The target is a DUF4145 domain-containing protein from Pseudomonadota, or possibly a single domain of it. The site combines a loop rich in charged residues with an adjoining helical surface that carries a tryptophan and several small side chains.

Target sequence: MYNPVTVTTYPMPDKSNDRPDWIWDLSSIDPQLATILTQTYDAKSTGALILAAVGLRTALDRATEFLKIDPGLSLEKKVDVLKSNGFIGETEAIVLATVANAGNAAAHRGWSPNEPEFRELLTALEQFVARTVVSGKSVYEIAKRIPPRHPRPGKALPE

The starting design is a 63-residue minibinder with two helices: SEPTIAELEEMLADELEWLARGRRHLKKAKNPETREFNRQELEKTKAIVDALREAIKEKEAAQ

Co-folded model of the target and the binder:
Amino acid sequence: MYNPVTVTTYPMPDKSNDRPDWIWDLSSIDPQLATILTQTYDAKSTGALILAAVGLRTALDRATEFLKIDPGLSLEKKVDVLKSNGFIGETEAIVLATVANAGNAAAHRGWSPNEPEFRELLTALEQFVARTVVSGKSVYEIAKRIPPRHPRPGKALPE
Amino acid sequence: SEPTIAELEEMLADELEWLARGRRHLKKAKNPETREFNRQELEKTKAIVDALREAIKEKEAAQ
């Protein structure tokens, strides 16, 4: 379907629908993940919570691909692997498994979380992505600045 | 309820900062997929900035 008459207008931004500050940084790391998240936010902003829930699942799956989890596994199994590998604890594993299940229900049965439930799942996904995908690069830069336990002779500490 | 001029100006400041950050990222982006993401987001952000400016102008004229 195409729009035969294009009116270039955008809805006014919703002050309560903040995009994470790190989206631009993410676009330099994994632009496809940034696109999936942006489309998820767009769907949420229009009240399309079925599509937004599918977006959360898609974003989670893309993040596991970034982390090199076996792409042949179901997303539910990939969450189990994230827990086994120590990327996430038990509580985060339950919430991310819920993201996977909610997205599956949305895609196959037209079900969606209500708005507070969606916000909770989105927050968990954002925290996971920020910590494992975005901050992985930032933490690497911090690690380079930490002085060794026994600095090598002749090496000055940064600063 | 409808936003006040002050609220619209706050939203505009936020969008201008988002625009500035996007421009900086596009300037240094080499990957074509990254550049396309940045271009699309900048286009949307510019349209929102224009809409916010028009909304403020309309409210000021109504005073």

Every structure and binding effect here is inferred by computation, and none has been measured. Each design mutates the working design, meaning the best binder so far.

At the start, the binder's first helix makes salt bridges to target Lys15, Arg19 and Asp21, while its second lies across target Ser27, Pro31, Ala34 and Thr35. Both helices touch target Trp24.

T34F, applied to the starting binder, is predicted to give much looser binding. Thr34, on the second helix, rests against target Ser27 and hydrogen-bonds to its backbone. Phenylalanine cannot make that bond and is probably too bulky for so close an approach. No reliable complex emerges, and Thr34 stays.

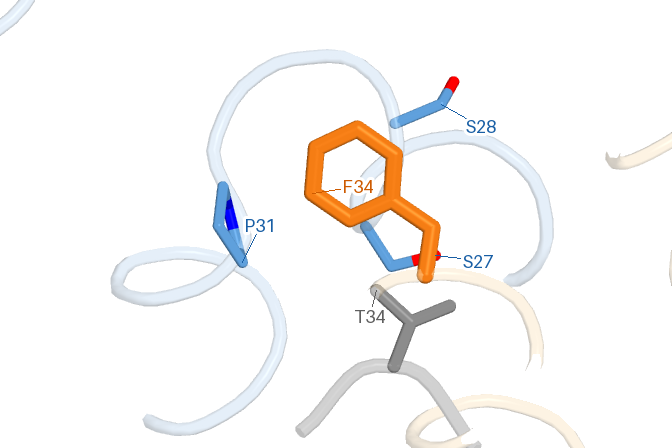
T34F beside target Ser27, Ser28 and Pro31, with the old side chain in gray, the new one in orange and target residues in blue. Dashes in these pictures mark polar contacts in a single prediction; the discussion ignores those that don't recur across predictions.

For E15D with K44D, the predicted change in binding is a decrease. The binder loses its salt bridges from Glu15 to target Arg19 and from Lys44 to target Asp42. The pose shifts, and the new Asp15 hydrogen-bonds to the backbone of target Lys15 but sits near the like charge of target Asp14. Binder Glu41 finds a bridge to target Lys15, apparently too little compensation, and the pair is dropped.

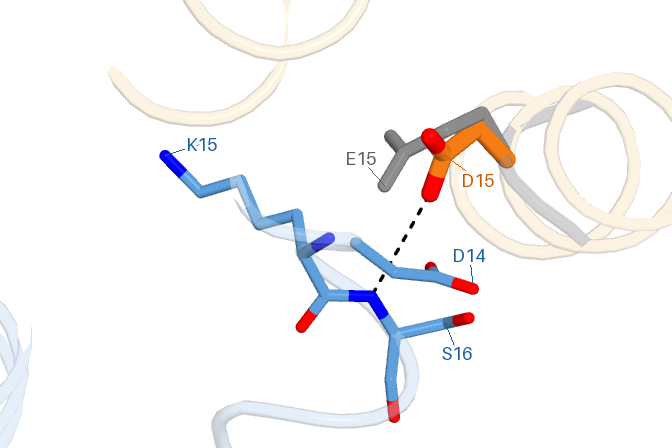
E15D near target Asp14, Lys15 and Ser16, with the old binder laid onto the new pose.

Next come L8Y and F37M, and the computed verdict is a large loss. Binder Leu8 only grazes target Met12, and tyrosine finds no lasting partner there. Methionine keeps the contacts of Phe37 with target Ser27, Ala34 and Thr35 but loses Trp24, and the binder shifts. The missing aromatic contact is a plausible cause, though the mutations are not separated. Neither is kept.

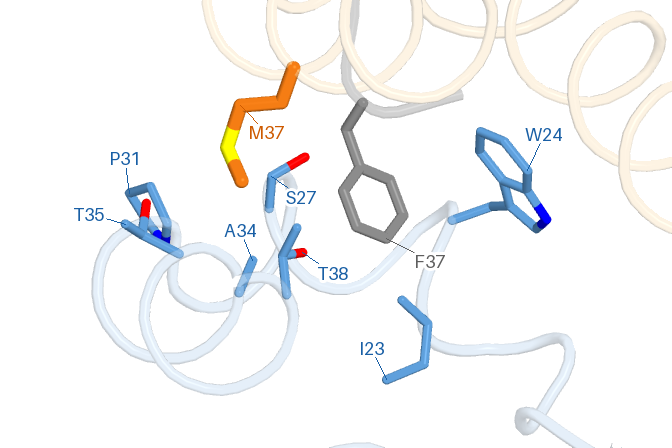
F37M among target Ile23, Trp24, Ser27, Ala34 and Thr35.

Under E33V and K44Y, predicted affinity falls sharply. In the working design, Glu33 lies against target Pro31, while Lys44 touches target Tyr10 and pairs with Asp42. Tyrosine cannot supply that charge, but with no dependable pose the damage cannot be assigned, and both are discarded.

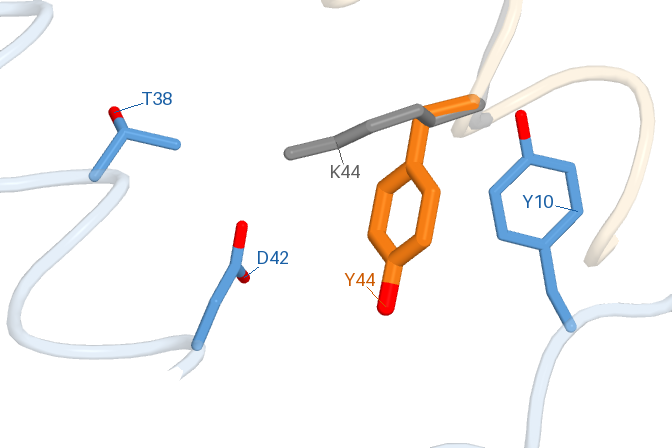
K44Y laid onto the earlier design's pose, near target Tyr10, Thr38 and Asp42.

G22W and E33K together yield a far looser binder in the prediction. Gly22, on the first helix, just brushes target Trp24, so an indole there might crowd it. E33K meanwhile reverses the charge beside target Pro31. The variant cannot be placed with confidence, and the working design stands.

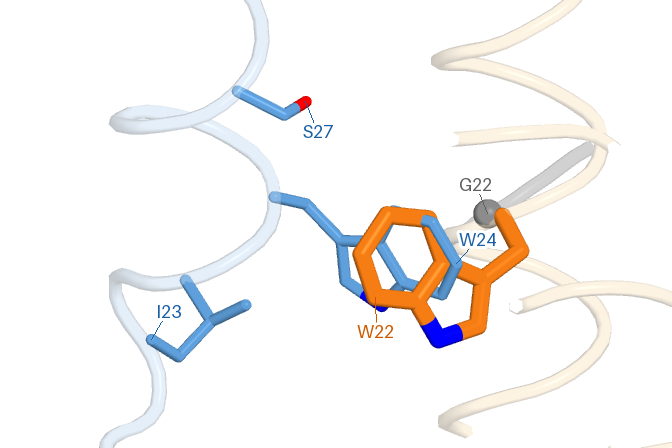
G22W laid onto the earlier design's pose, near target Ile23, Trp24 and Ser27.

With E15I and F37S, the expected change is a large decrease in binding. Isoleucine cannot bridge to target Arg19, and serine is too small to cover the helical patch under binder Phe37. Each helix thus gives up an interaction, which may be why no convincing complex forms. The pair is set aside.

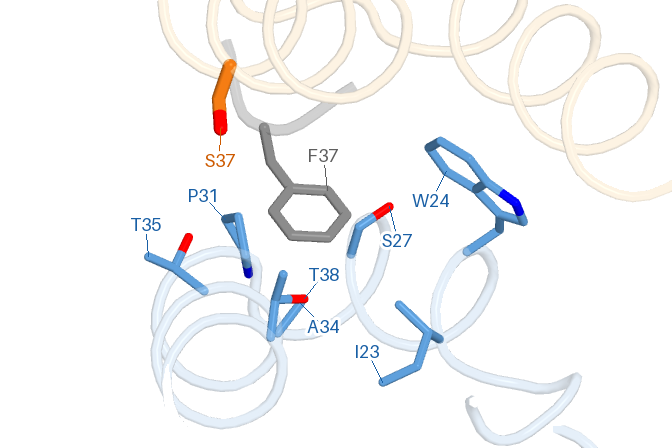
F37S laid onto the earlier design's pose, among target Trp24, Ser27, Ala34 and Thr35.

For F37L alone, the computed verdict is a large loss. This isolates the ring that spans target Trp24, Ser27, Ala34 and Thr35. Leucine is hydrophobic too, yet gives no trustworthy pose, suggesting that the patch needs the reach and flat face of phenylalanine. Phe37 stays.

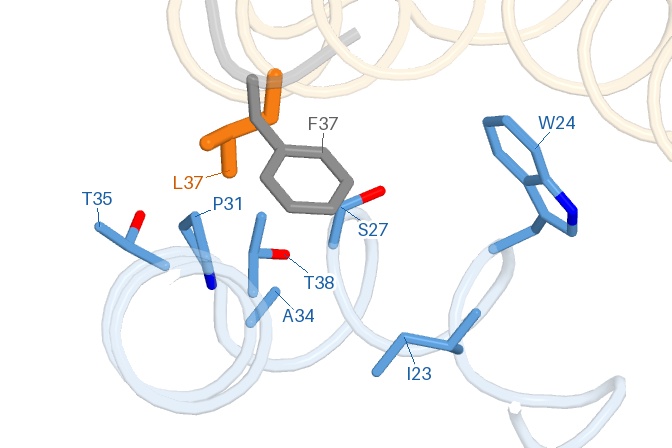
F37L among target Trp24, Ser27, Ala34, Thr35 and Thr38.

Under R21K, predicted affinity moves upward. On the first helix, lysine keeps the salt bridge to target Asp21 while giving up arginine's hydrogen bond to that residue's backbone. Elsewhere, binder Thr34 gains contact with target Ser28. The slimmer cation may let the helices settle more comfortably, and R21K enters the working design.

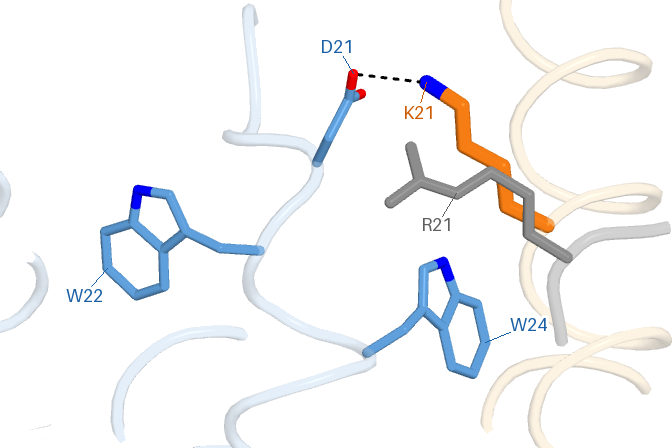
R21K beside target Asp21, Trp22 and Trp24.

K44S, applied to this binder, is predicted to loosen binding. Serine has neither the length nor the charge to pair with target Asp42. The binder also loses the bridge from Glu15 to target Arg19 and the contact of Ile48 with target Pro13, so Lys44 may help steady a wider stretch of interface. The lysine is retained.

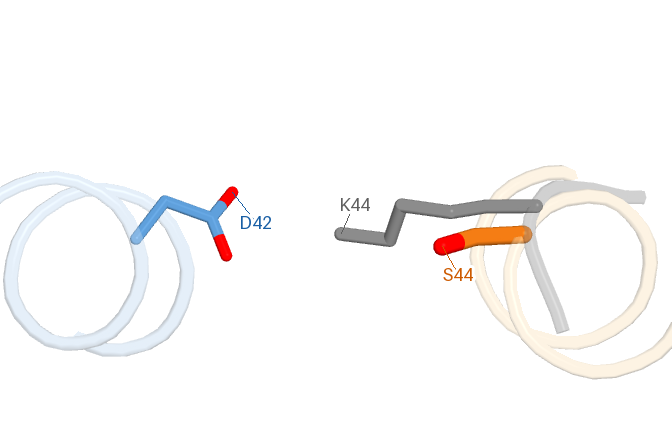
K44S opposite target Asp42.

For L42I, the computed change in binding is essentially none. Binder Leu42 touches target Trp24, whereas isoleucine makes no persistent contact. Binder Lys21 now leans on that tryptophan, and Thr34 lets go of target Ser28. This leucine contact appears dispensable, but with nothing gained the working design keeps it.

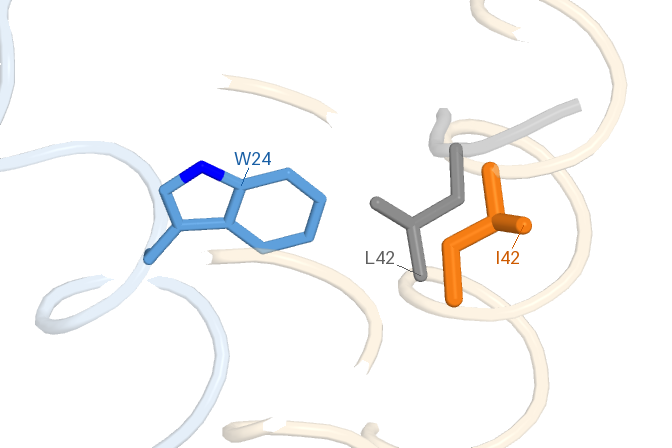
L42I beside target Trp24.

T34S with E41W comes out as a large predicted loss. Serine keeps the hydroxyl of binder Thr34 but offers less surface to target Ser27 and Ser28. Tryptophan puts a bulky ring where binder Glu41 already meets target Trp24. Either could disturb the fit, and there is no reliable pose to decide between them. Neither goes forward.

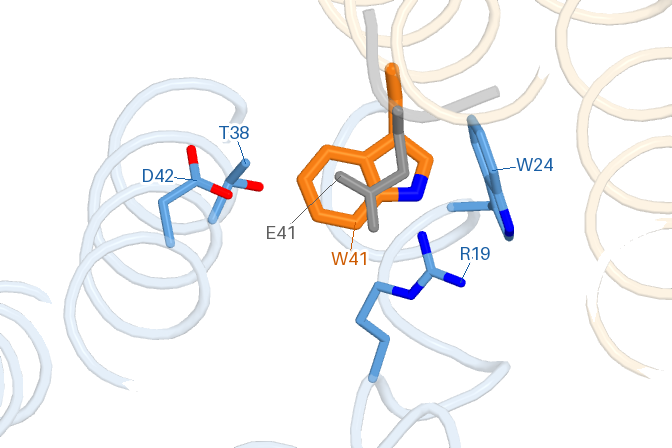
E41W near target Arg19, Trp24, Thr38 and Asp42.

Under F37N, modelled affinity drops steeply. In the working design, Phe37 now reaches target Ile23 and Thr38 as well as Trp24, Ser27, Ala34 and Thr35. A small polar amide presumably cannot cover this surface, and, as with leucine, no credible complex results. Phe37 remains.

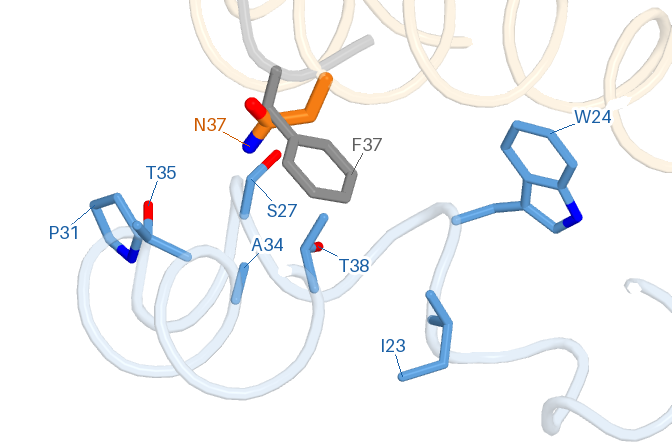
F37N among target Ile23, Trp24, Ser27, Ala34, Thr35 and Thr38.

N38Q and E58R together yield a binder predicted to be tighter. Glutamine, one methylene longer, preserves both the packing against target Trp24 and the hydrogen bond to Ser27. On the first helix, Trp18 gains contact with target Asp21 and a backbone hydrogen bond to Trp24, which binder Lys21 now also touches. Position 58 has no lasting target contact before or after. The fit seems to adjust subtly, but neither mutation can be credited alone, and both are carried forward.

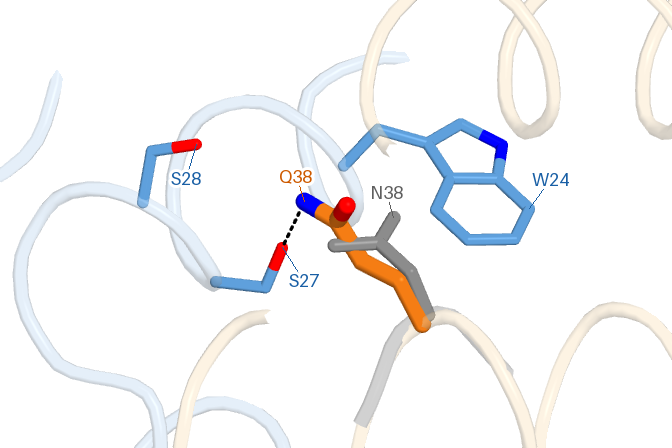
N38Q beside target Trp24, Ser27 and Ser28.

For E9K with W18Y, the prediction is no appreciable change. Binder position 9 engages the target with neither side chain. Tyr18 keeps the packing against target Arg19 and Trp24 and the backbone hydrogen bond to Trp24, but loses Pro20, Asp21 and Ile23. Binder Phe37 picks up target Thr38. A smaller aromatic seems adequate at position 18, though the working design is left as it is.

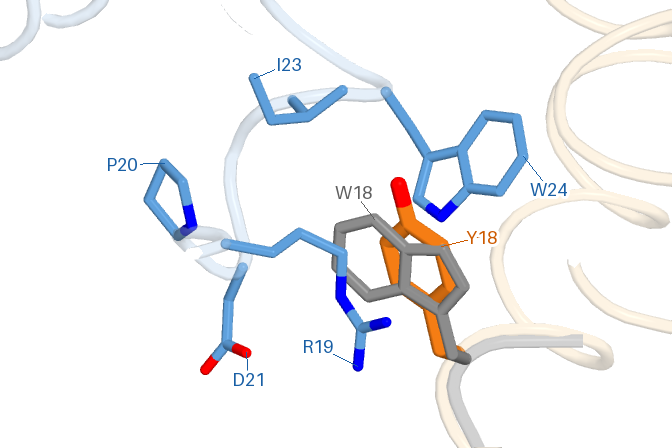
W18Y among target Arg19, Pro20, Asp21, Ile23 and Trp24.

Pair E15R with W18Y, and the computed verdict is a gain. Arg15 gives up glutamate's bridge to target Arg19, instead hydrogen-bonding to the backbone of target Asp14 and lying against Asn17. Target Arg19 now pairs with binder Glu41, while Tyr18 covers target Arg19, Ile23 and Trp24. Binder Met11 gains target Lys15, and Phe37 trades target Ile23 for Thr38.

The gain may come from a better distribution of charges along the loop. Arg15 is not tested without the tyrosine, however, so the result belongs to the pair. Both join the working design.

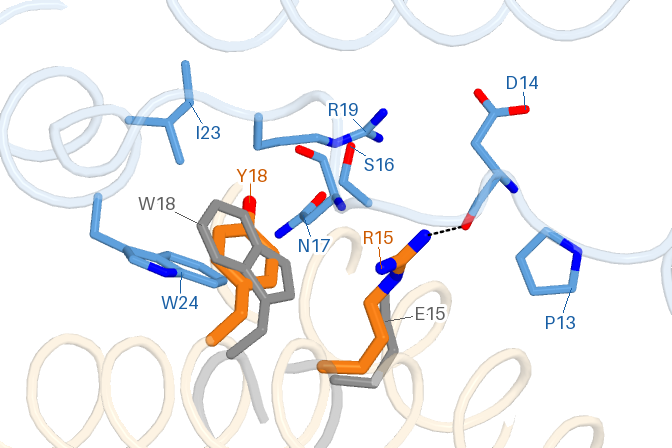
W18Y and E15R near target Asp14, Asn17, Arg19, Ile23 and Trp24.

Under Y18I and G22W, expected affinity moves far downward. The binder loses the ring that lies against target Arg19, Ile23 and Trp24, and adds bulk one helical turn away. As in the earlier design containing G22W, no dependable pose is found. That fits crowding near the target's tryptophan without proving it, and both mutations are dropped.

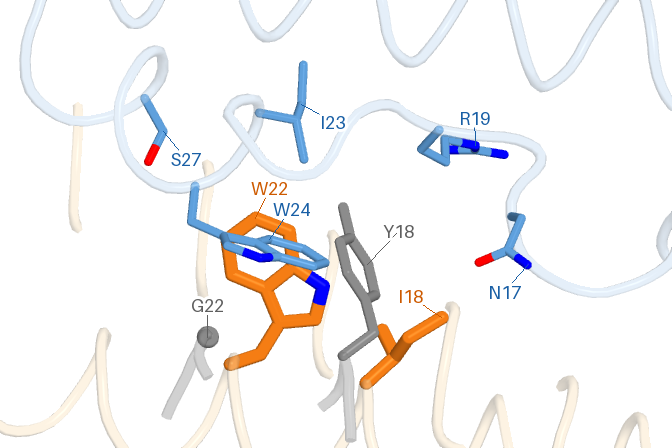
Y18I and G22W near target Asn17, Arg19, Ile23, Trp24 and Ser27.

D14K and H25V yield a binder predicted to be about equal to the working design. Binder position 14 exchanges a hydrogen bond to the backbone of target Asn17 for a salt bridge to Asp18. Valine keeps histidine's contact with target Trp24 but loses Asp25. Binder Met11 and Arg15 change partners along the loop, and Glu7 loses its bridge to target Lys15. These exchanges seem to cancel, and neither mutation is adopted.

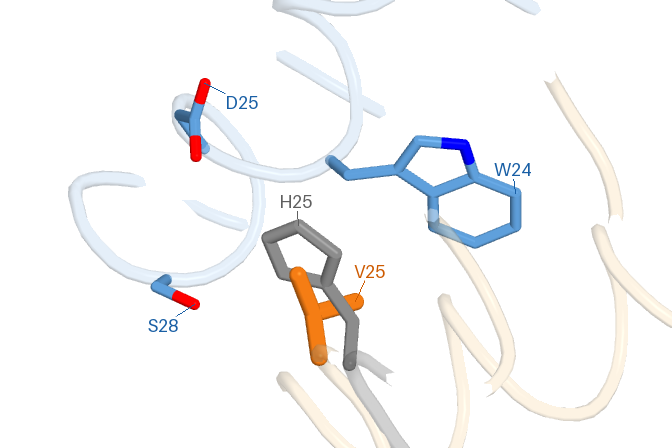
H25V beside target Trp24, Asp25 and Ser28.

The best design overall carries E15R, W18Y, R21K, N38Q and E58R. It is predicted to bind far better than the start, with a confidently modelled interface.

Its sequence is: SEPTIAELEEMLADRLEYLAKGRRHLKKAKNPETREFQRQELEKTKAIVDALREAIKRKEAAQ

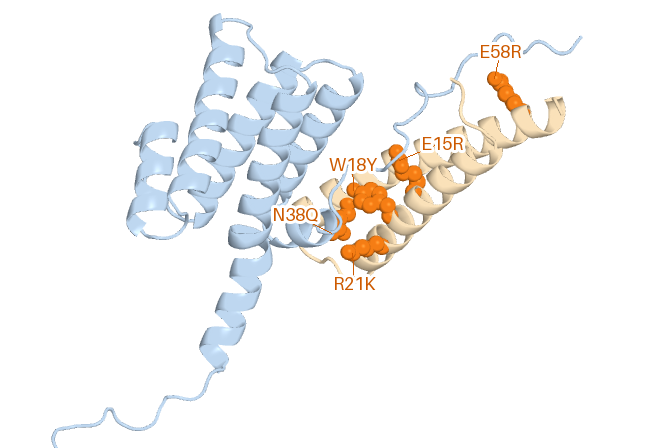
The whole final complex, with the target in pale blue, the binder in pale orange and side chains that differ from the start as orange spheres.

The predictions favor a binder that surrounds target Trp24 with both helices. The clearest requirement is phenylalanine at binder position 37, where neither leucine nor asparagine substitutes. Around it, the favored design has an aromatic at 18, with tyrosine sufficient, and Thr34 and Gln38 hydrogen-bonding to target Ser27. Lysine is preferred to arginine at 21, near target Asp21, and to serine at 44, opposite target Asp42. Along the loop, the favored arrangement has binder Arg15, alongside Tyr18, reaching the target backbone while Glu41 pairs with target Arg19.

Binder positions 9, 14, 25 and 42 appear to tolerate the mutations tried. The predictions argue against losing the ring at 37, removing the positive charge at 44 or placing a bulky ring at 34. On the weaker evidence of paired mutations, they also disfavor tryptophan at 22 or 41, close to target Trp24.